# Substitutions in a minibinder against a GHMP kinase domain

The target is the GHMP kinase N-terminal domain protein of Leptospira interrogans.

Target sequence: MSSILQYSIRVPGTSANLGPGFDLFGLAFRIYNQFQFQFLPGKEFKTSVKGMETLPFGPDEDLVLSSYRSYFKRFLSGKEIIPYSLLMDLKLPMKGGLGSSASAAVAGVCSARFVHKKFYPEISIPKENEFLFHLGQIEGHPDNTIPAYLGGFVFSYFNGNRLEFVQKKISKESTLFFDRAEFRNFYSSI

Starting binder sequence: MLTEKQKKAFAKILKKAKKVKSLKDVLKLIKELIDLFEDDDEGFIKYFGKLMNPDFRKKLEKLLKQ

Modelled complex:
């Protein structure tokens, strides 16, 4: 058997730094990290970054892998975690609050859901809100991961075991414009 | 530029913002703002900034502690 199951996803950068008490809001940009997975049952996990000889994070800091495993732990308990070979094309700065960690969390849980559908179809996938709740919990707050997954502007919060949200889709004709008190300082300088 | 209808609607949003008591109230308020600027992303972002004044930010901080 020579066919290899592949999954590619690009995840936008986000800004959630709206000031104190505003961990509920996030805005996705049109700058993306790209993640290319090949799923390799019976093999080992491998990860590389385009244009780098070594990973820009330590082995205990691989948020794609930890997010991927967390999906299995939550929704596929007791099932074999399918290894992958991952190539990342990182366009977001690793620092600066533009959601590079959130992009990794999104890539991890989305690829795990894809594997769920393909390798364990007998187990129902989580409903969208259950999936969103899990995704929002990865970093302890939903303000980067949820807008990175949904796109646009998102207000969200945890209500018990649910993620409540509203979304404003941003027109493709809008380039990078966003405006708020702290938005204004960041985005109007563009 | 806002129409007179939009100006009145935003004034009502600001009035409601002073009376929010829960994150559910905030969610409803943000949805009203989204609907007001349905096809105007720049207007939405501008007026979201005006909604996020210091008094409203303090209310949000208190609600997050509940």

Every structure described here, and every gain, loss or tie in binding, is computed rather than measured.

## 1. F44V

Binder Phe44, in helix 3, rests against target Phe153 and Lys168. Is the binder worse after F44V than the parent sequence, meaning the best design so far?

Prediction: Yes, it binds far worse, and the starting design stays. Val44 still touches Phe153 but no longer reaches Lys168, and binder Phe37 loses its backbone hydrogen bond to that lysine. Valine is probably too small to fill the aromatic ring's space.

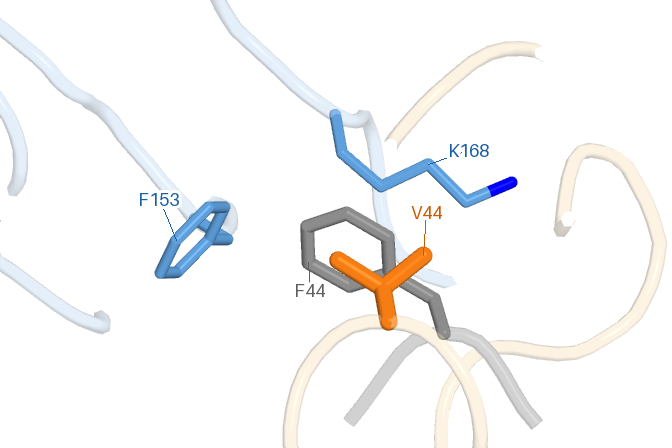
F44V beside target Phe153 and Lys168, with the old side chain gray, the new one orange and target residues blue. The close-ups each come from a single predicted structure, whose polar contacts are dashed; the discussion ignores those that don't recur across predictions.

## 2. I30M

Binder Ile30, in helix 2, contacts target Phe25, Phe155 and Val166. What binding outcome is expected from I30M?

Prediction: Likely improved, so I30M enters the parent sequence. Met30 keeps Phe25 and Phe155 and trades Val166 for Phe153, while binder Asp41 gains a hydrogen bond to target Ser171. A long, flexible side chain may fit more easily among these aromatic rings.

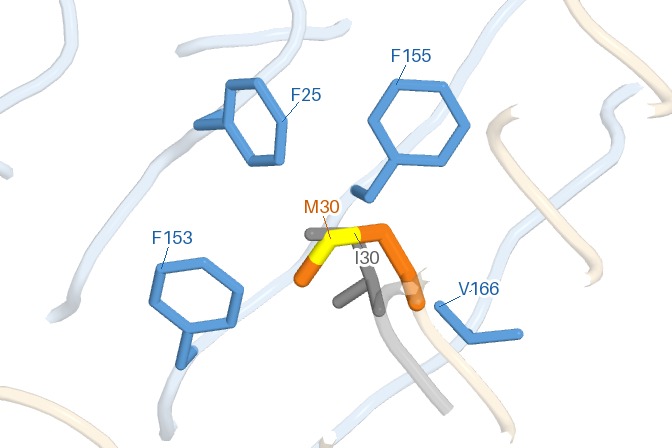
I30M with target Phe25, Phe153, Phe155 and Val166.

## 3. L27I, I34L and F44V

In helix 2, binder Leu27 touches target Phe155, Tyr157, Phe165 and Val166, and binder Ile34 touches Val166 and Lys168. Binder Phe44 meets Phe153 and Lys168. Do L27I, I34L and F44V together weaken or strengthen binding?

Prediction: They weaken it greatly and are dropped. No reliable bound arrangement emerges. F44V was damaging alone and may be enough to explain this, leaving the other two substitutions unjudged.

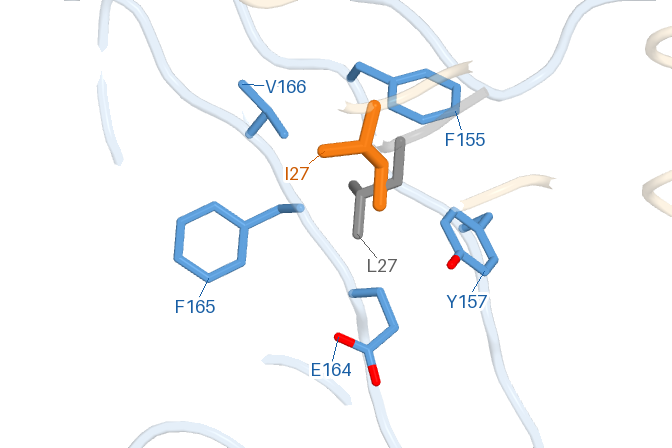
L27I with target Phe155, Tyr157, Glu164, Phe165 and Val166.

## 4. D40Y

Binder Asp40, in the loop before helix 3, makes no lasting contact with the target. Can the D40Y variant out-bind the parent sequence?

Prediction: No, it falls far short, and Asp40 stays. The variant cannot be placed on the target with confidence. The contacts do not explain this, although a bulky ring in place of aspartate might disturb the loop.

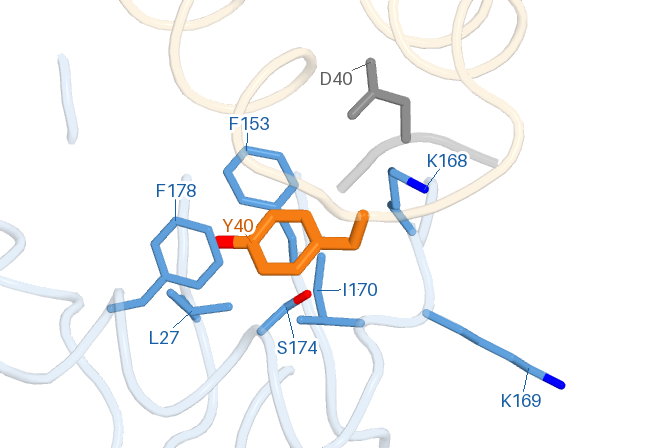
D40Y, overlaid on the earlier design's pose, with target residues including Lys168, Lys169, Ile170 and Ser174.

## 5. L23I, R57S and L64Q

Binder Leu23, in helix 2, touches target Leu24 and Tyr157. In helix 4, binder Arg57 lies against target Gly21 and Phe22, and binder Leu64 against target Asp23 and Leu24. Should L23I, R57S and L64Q leave binding intact or change it?

Prediction: Change it for the worse, so none is kept. Ile23 adds Phe155 and Gln64 keeps the old partners, but Ser57 only grazes target Pro20 and Gly21. Binder Glu61 also loses a hydrogen bond to the Gly21 backbone. A looser hold on this target loop is a plausible cause, though no substitution is isolated.

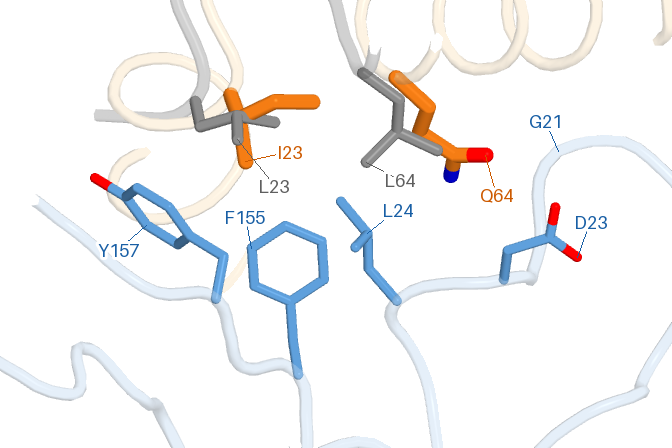
L23I and L64Q with target Gly21, Asp23, Leu24, Phe155 and Tyr157.

## 6. K31L, I34T and L60Q

In helix 2, binder Lys31 just brushes target Val166, while binder Ile34 contacts Val166 and Lys168. Binder Leu60, in helix 4, meets target Gly21 and Phe25. With K31L, I34T and L60Q, does binding match, exceed or fall short of the parent's?

Prediction: It falls far short, and the parent stands. The modelled complex is too uncertain to yield contacts. Making two hydrophobic contact residues polar could be costly, but the three effects cannot be separated.

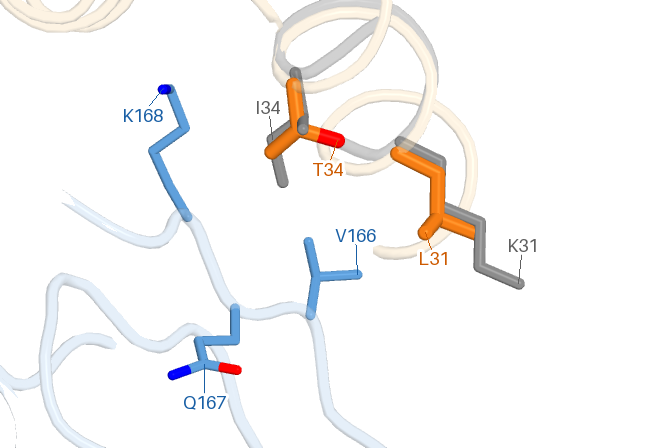
I34T and K31L with target Val166, Gln167 and Lys168.

## 7. M30L

Binder Met30 sits among target Phe25, Phe153 and Phe155. Does M30L make a worse binder than the parent sequence?

Prediction: Yes, it binds worse, so methionine stays. Leu30 touches Phe25, Phe155 and Val166, as isoleucine did, and binder Asp41 loses a hydrogen bond to target Ser171. Both branched residues trail methionine, suggesting that reach and shape matter beyond hydrophobicity.

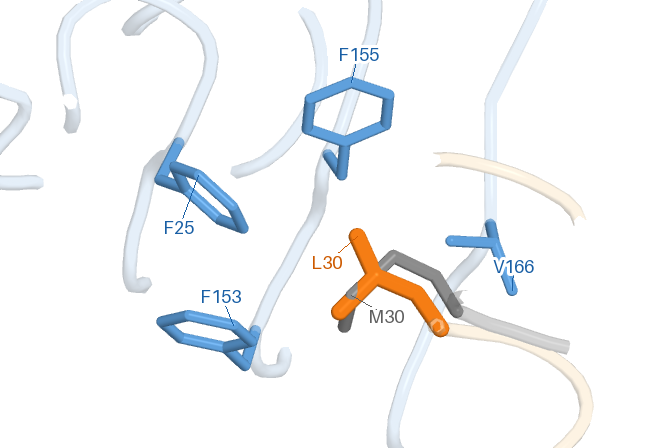
M30L with target Phe25, Phe153, Phe155 and Val166.

## 8. I45F

Binder Ile45, in helix 3, touches only target Phe178. How is I45F expected to compare with the parent sequence?

Prediction: Likely improved, and I45F is carried forward. Phe45 leaves Phe178 for target Phe153, Ile170, Phe177 and Phe186. The larger ring appears to fill a hydrophobic pocket that isoleucine underused, outweighing the loss of a hydrogen bond from binder Asp41 to target Ser171.

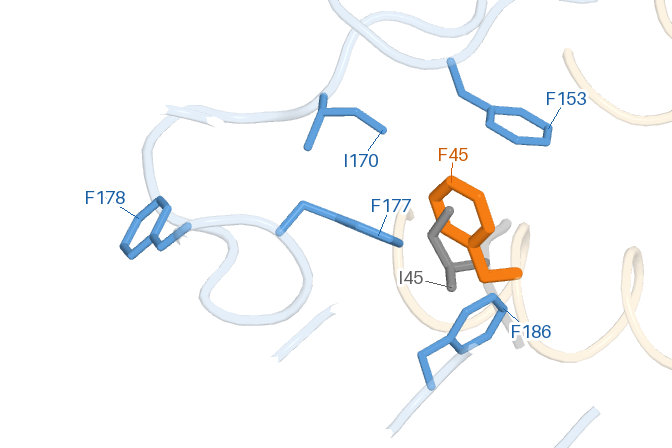
I45F with target Phe153, Ile170, Phe177, Phe178 and Phe186.

## 9. L27K, I34V and L64E

Binder Leu27 contacts target Phe155, Tyr157, Phe165 and Val166. Binder Ile34 meets Val166 and Lys168, and binder Leu64 meets target Asp23 and Leu24. Do L27K, I34V and L64E weaken or strengthen binding?

Prediction: They strengthen it, and all three join the parent sequence. Lys27 still lies along Tyr157 and Val166 and forms a salt bridge with target Glu164. Val34 and Glu64 keep their predecessors' partners, although Glu64 brings negative charge near Asp23. The salt bridge may drive the gain, but this variant cannot assign credit.

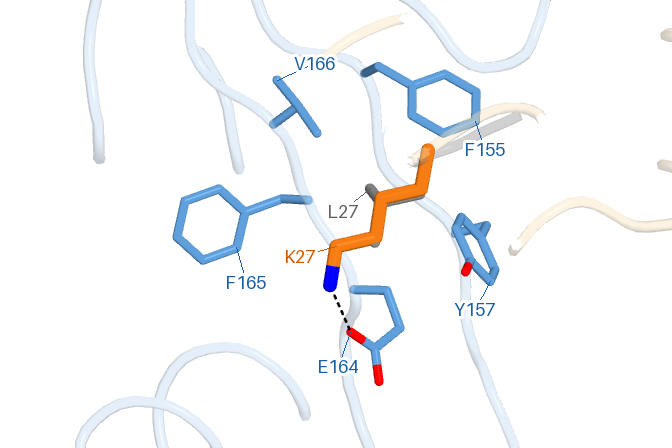
L27K with target Phe155, Tyr157, Glu164, Phe165 and Val166.

## 10. K27E

Binder Lys27 touches target Tyr157 and Val166 and pairs with Glu164. Can the K27E variant bind more tightly than the parent sequence?

Prediction: No, it falls well short, and lysine is retained. Glu27 contacts Phe155 and hydrogen-bonds to Tyr157, but puts a negative charge beside Glu164. Exchanging attraction for repulsion probably explains the large loss.

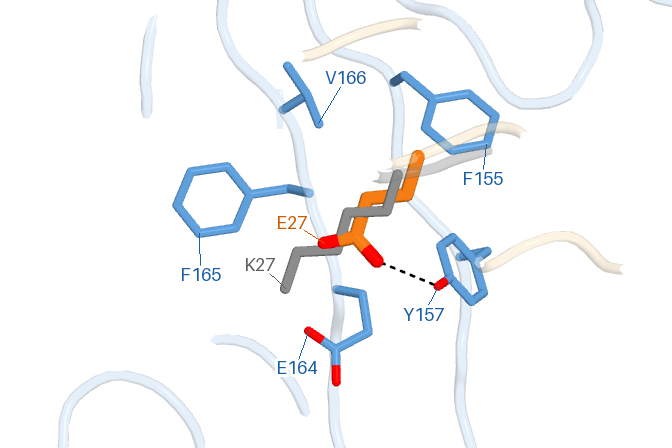
K27E with target Phe155, Tyr157, Glu164, Phe165 and Val166.

## 11. K62R

Binder Lys62, in helix 4, has no persistent partner on the target. Should K62R leave binding intact or alter it?

Prediction: Leave it essentially intact, so the parent is unchanged. Arg62 finds no steady partner either. Keeping the same charge away from the interface probably changes little that the target encounters.

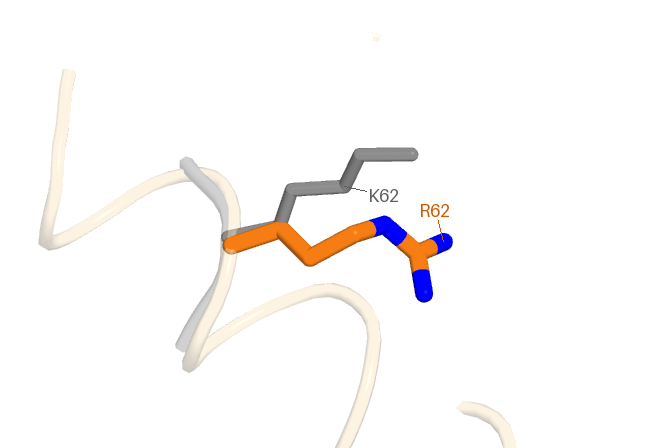
K62R, with no target residue near enough to be drawn.

## 12. E64D

Binder Glu64 touches target Leu24 and the like-charged Asp23. Does the E64D variant retain, exceed or fall short of the parent's binding?

Prediction: It roughly retains it, and Glu64 stays. Asp64 touches target Phe22 and Leu24 and hydrogen-bonds to the Asp23 backbone, but the like charges remain close. Nearby binder contacts shift as well, and the gains and losses seem to balance.

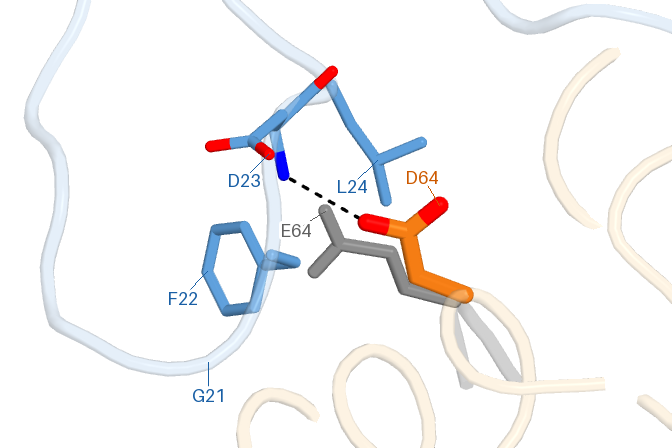
E64D with target Gly21, Phe22, Asp23 and Leu24.

## 13. D40N, F44Y and F45Y

Binder Asp40 now skims target Lys168. Binder Phe44 contacts Phe153 and Lys168, and binder Phe45 contacts Phe153, Ile170, Phe177 and Phe186. Is the binder worse after D40N, F44Y and F45Y?

Prediction: Yes, it binds far worse, and all three are discarded. Asn40 grazes target Ser171 and Tyr44 keeps the old partners, but Tyr45 touches only Phe153 and Phe178. Binder Asp41 loses its salt bridge with Lys168. Hydroxyl groups may fit poorly in this hydrophobic region, though D40N could also contribute.

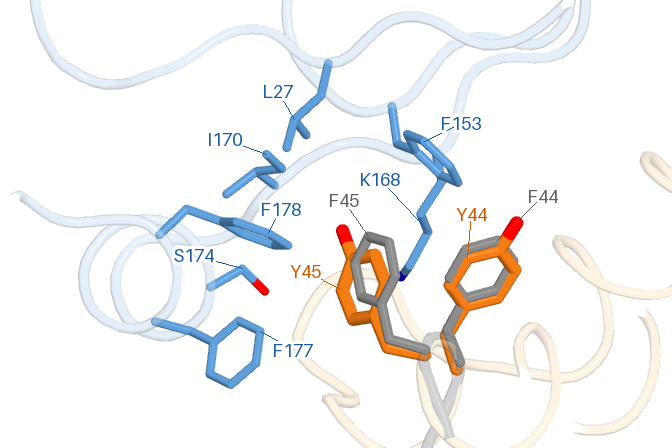
F45Y and F44Y with target residues including Phe153, Lys168, Ile170, Phe177 and Phe178.

## 14. E64A

Binder Glu64 lies against target Asp23 and Leu24. What is the expected outcome of E64A relative to the parent sequence?

Prediction: Likely comparable, so the parent remains. Ala64 touches only Leu24, giving up some contact but also removing the repulsion from Asp23. Since alanine and aspartate both serve about as well, glutamate probably contributes little overall.

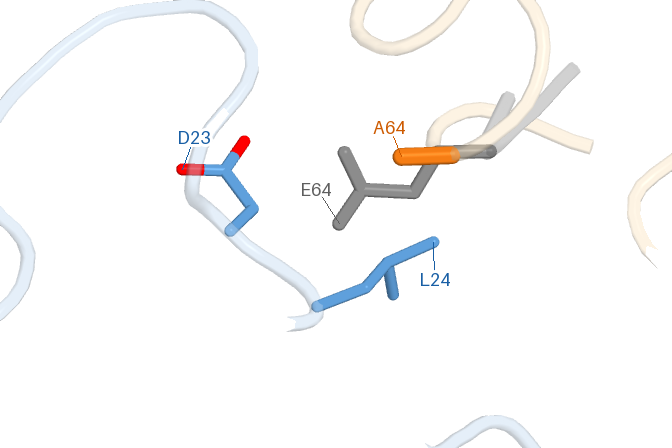
E64A with target Asp23 and Leu24.

## 15. V26S, R57I and E64K

Binder Val26, in helix 2, touches target Phe155. Binder Arg57 meets target Gly21 and Phe22, and binder Glu64 meets Asp23 and Leu24. Do V26S, R57I and E64K weaken or strengthen binding?

Prediction: They weaken it sharply and are not kept. Lys64 forms a salt bridge with Asp23 but leaves Leu24, Ser26 sets a polar group against Phe155, and Ile57 makes only glancing contact with target Pro20 and Gly21. Poorer packing may outweigh the new charge pair. Both variants that replace Arg57 fare worse, but neither isolates it.

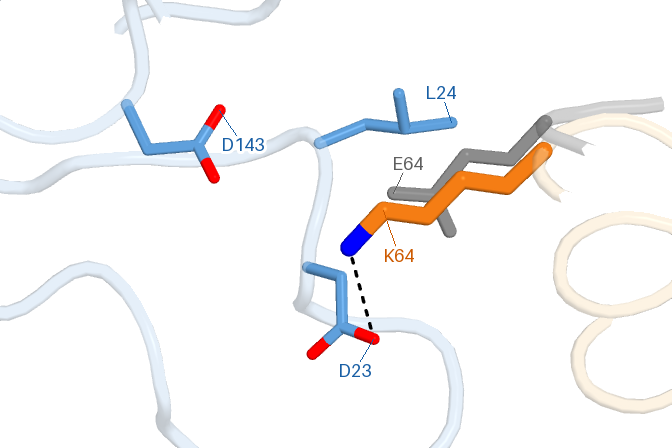
E64K with target Asp23, Leu24 and Asp143.

## What the predictions favor

The best design is variant 9, which carries L27K, I30M, I34V, I45F and L64E. It is predicted to bind far better than the starting design, with a confidently modelled interface.

Final binder sequence: MLTEKQKKAFAKILKKAKKVKSLKDVKKLMKELVDLFEDDDEGFFKYFGKLMNPDFRKKLEKLEKQ

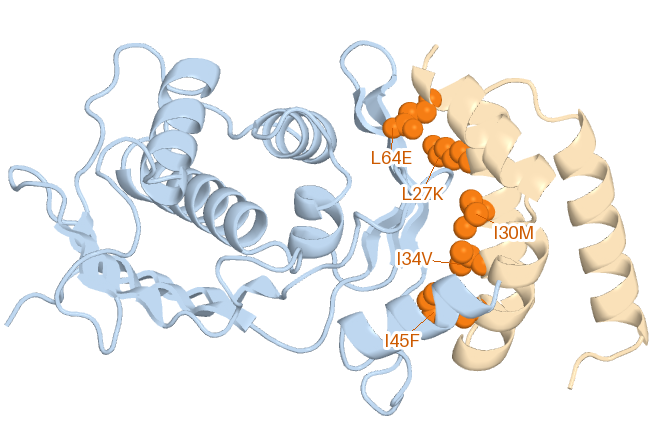
The whole final complex, with the target pale blue, the binder pale orange and side chains that differ from the start as orange spheres.

The predictions favor a hydrophobic, aromatic core. Binder Phe44 covers target Phe153 and Lys168, Phe45 reaches Phe153, Ile170, Phe177 and Phe186, and the unvaried Phe48 meets Phe22, Phe25, Phe153 and Phe186. Methionine is preferred to isoleucine or leucine at binder position 30, although its Phe153 contact gives way to Val166 in the final model.

Around that core, the models pair binder Lys27 with target Glu164 and binder Asp41 with target Lys168. Hydrophobic residues at binder positions 26, 34 and 60, and Arg57 against the target loop, look worth keeping, though they were changed only in combinations. Position 62 tolerates arginine, and position 64 accepts glutamate, aspartate or alanine.

The clearest things to avoid, by these predictions, are valine at binder position 44, negative charge at 27 and tyrosine at 40. Tyrosines at 44 and 45 are also suspect, on less direct evidence.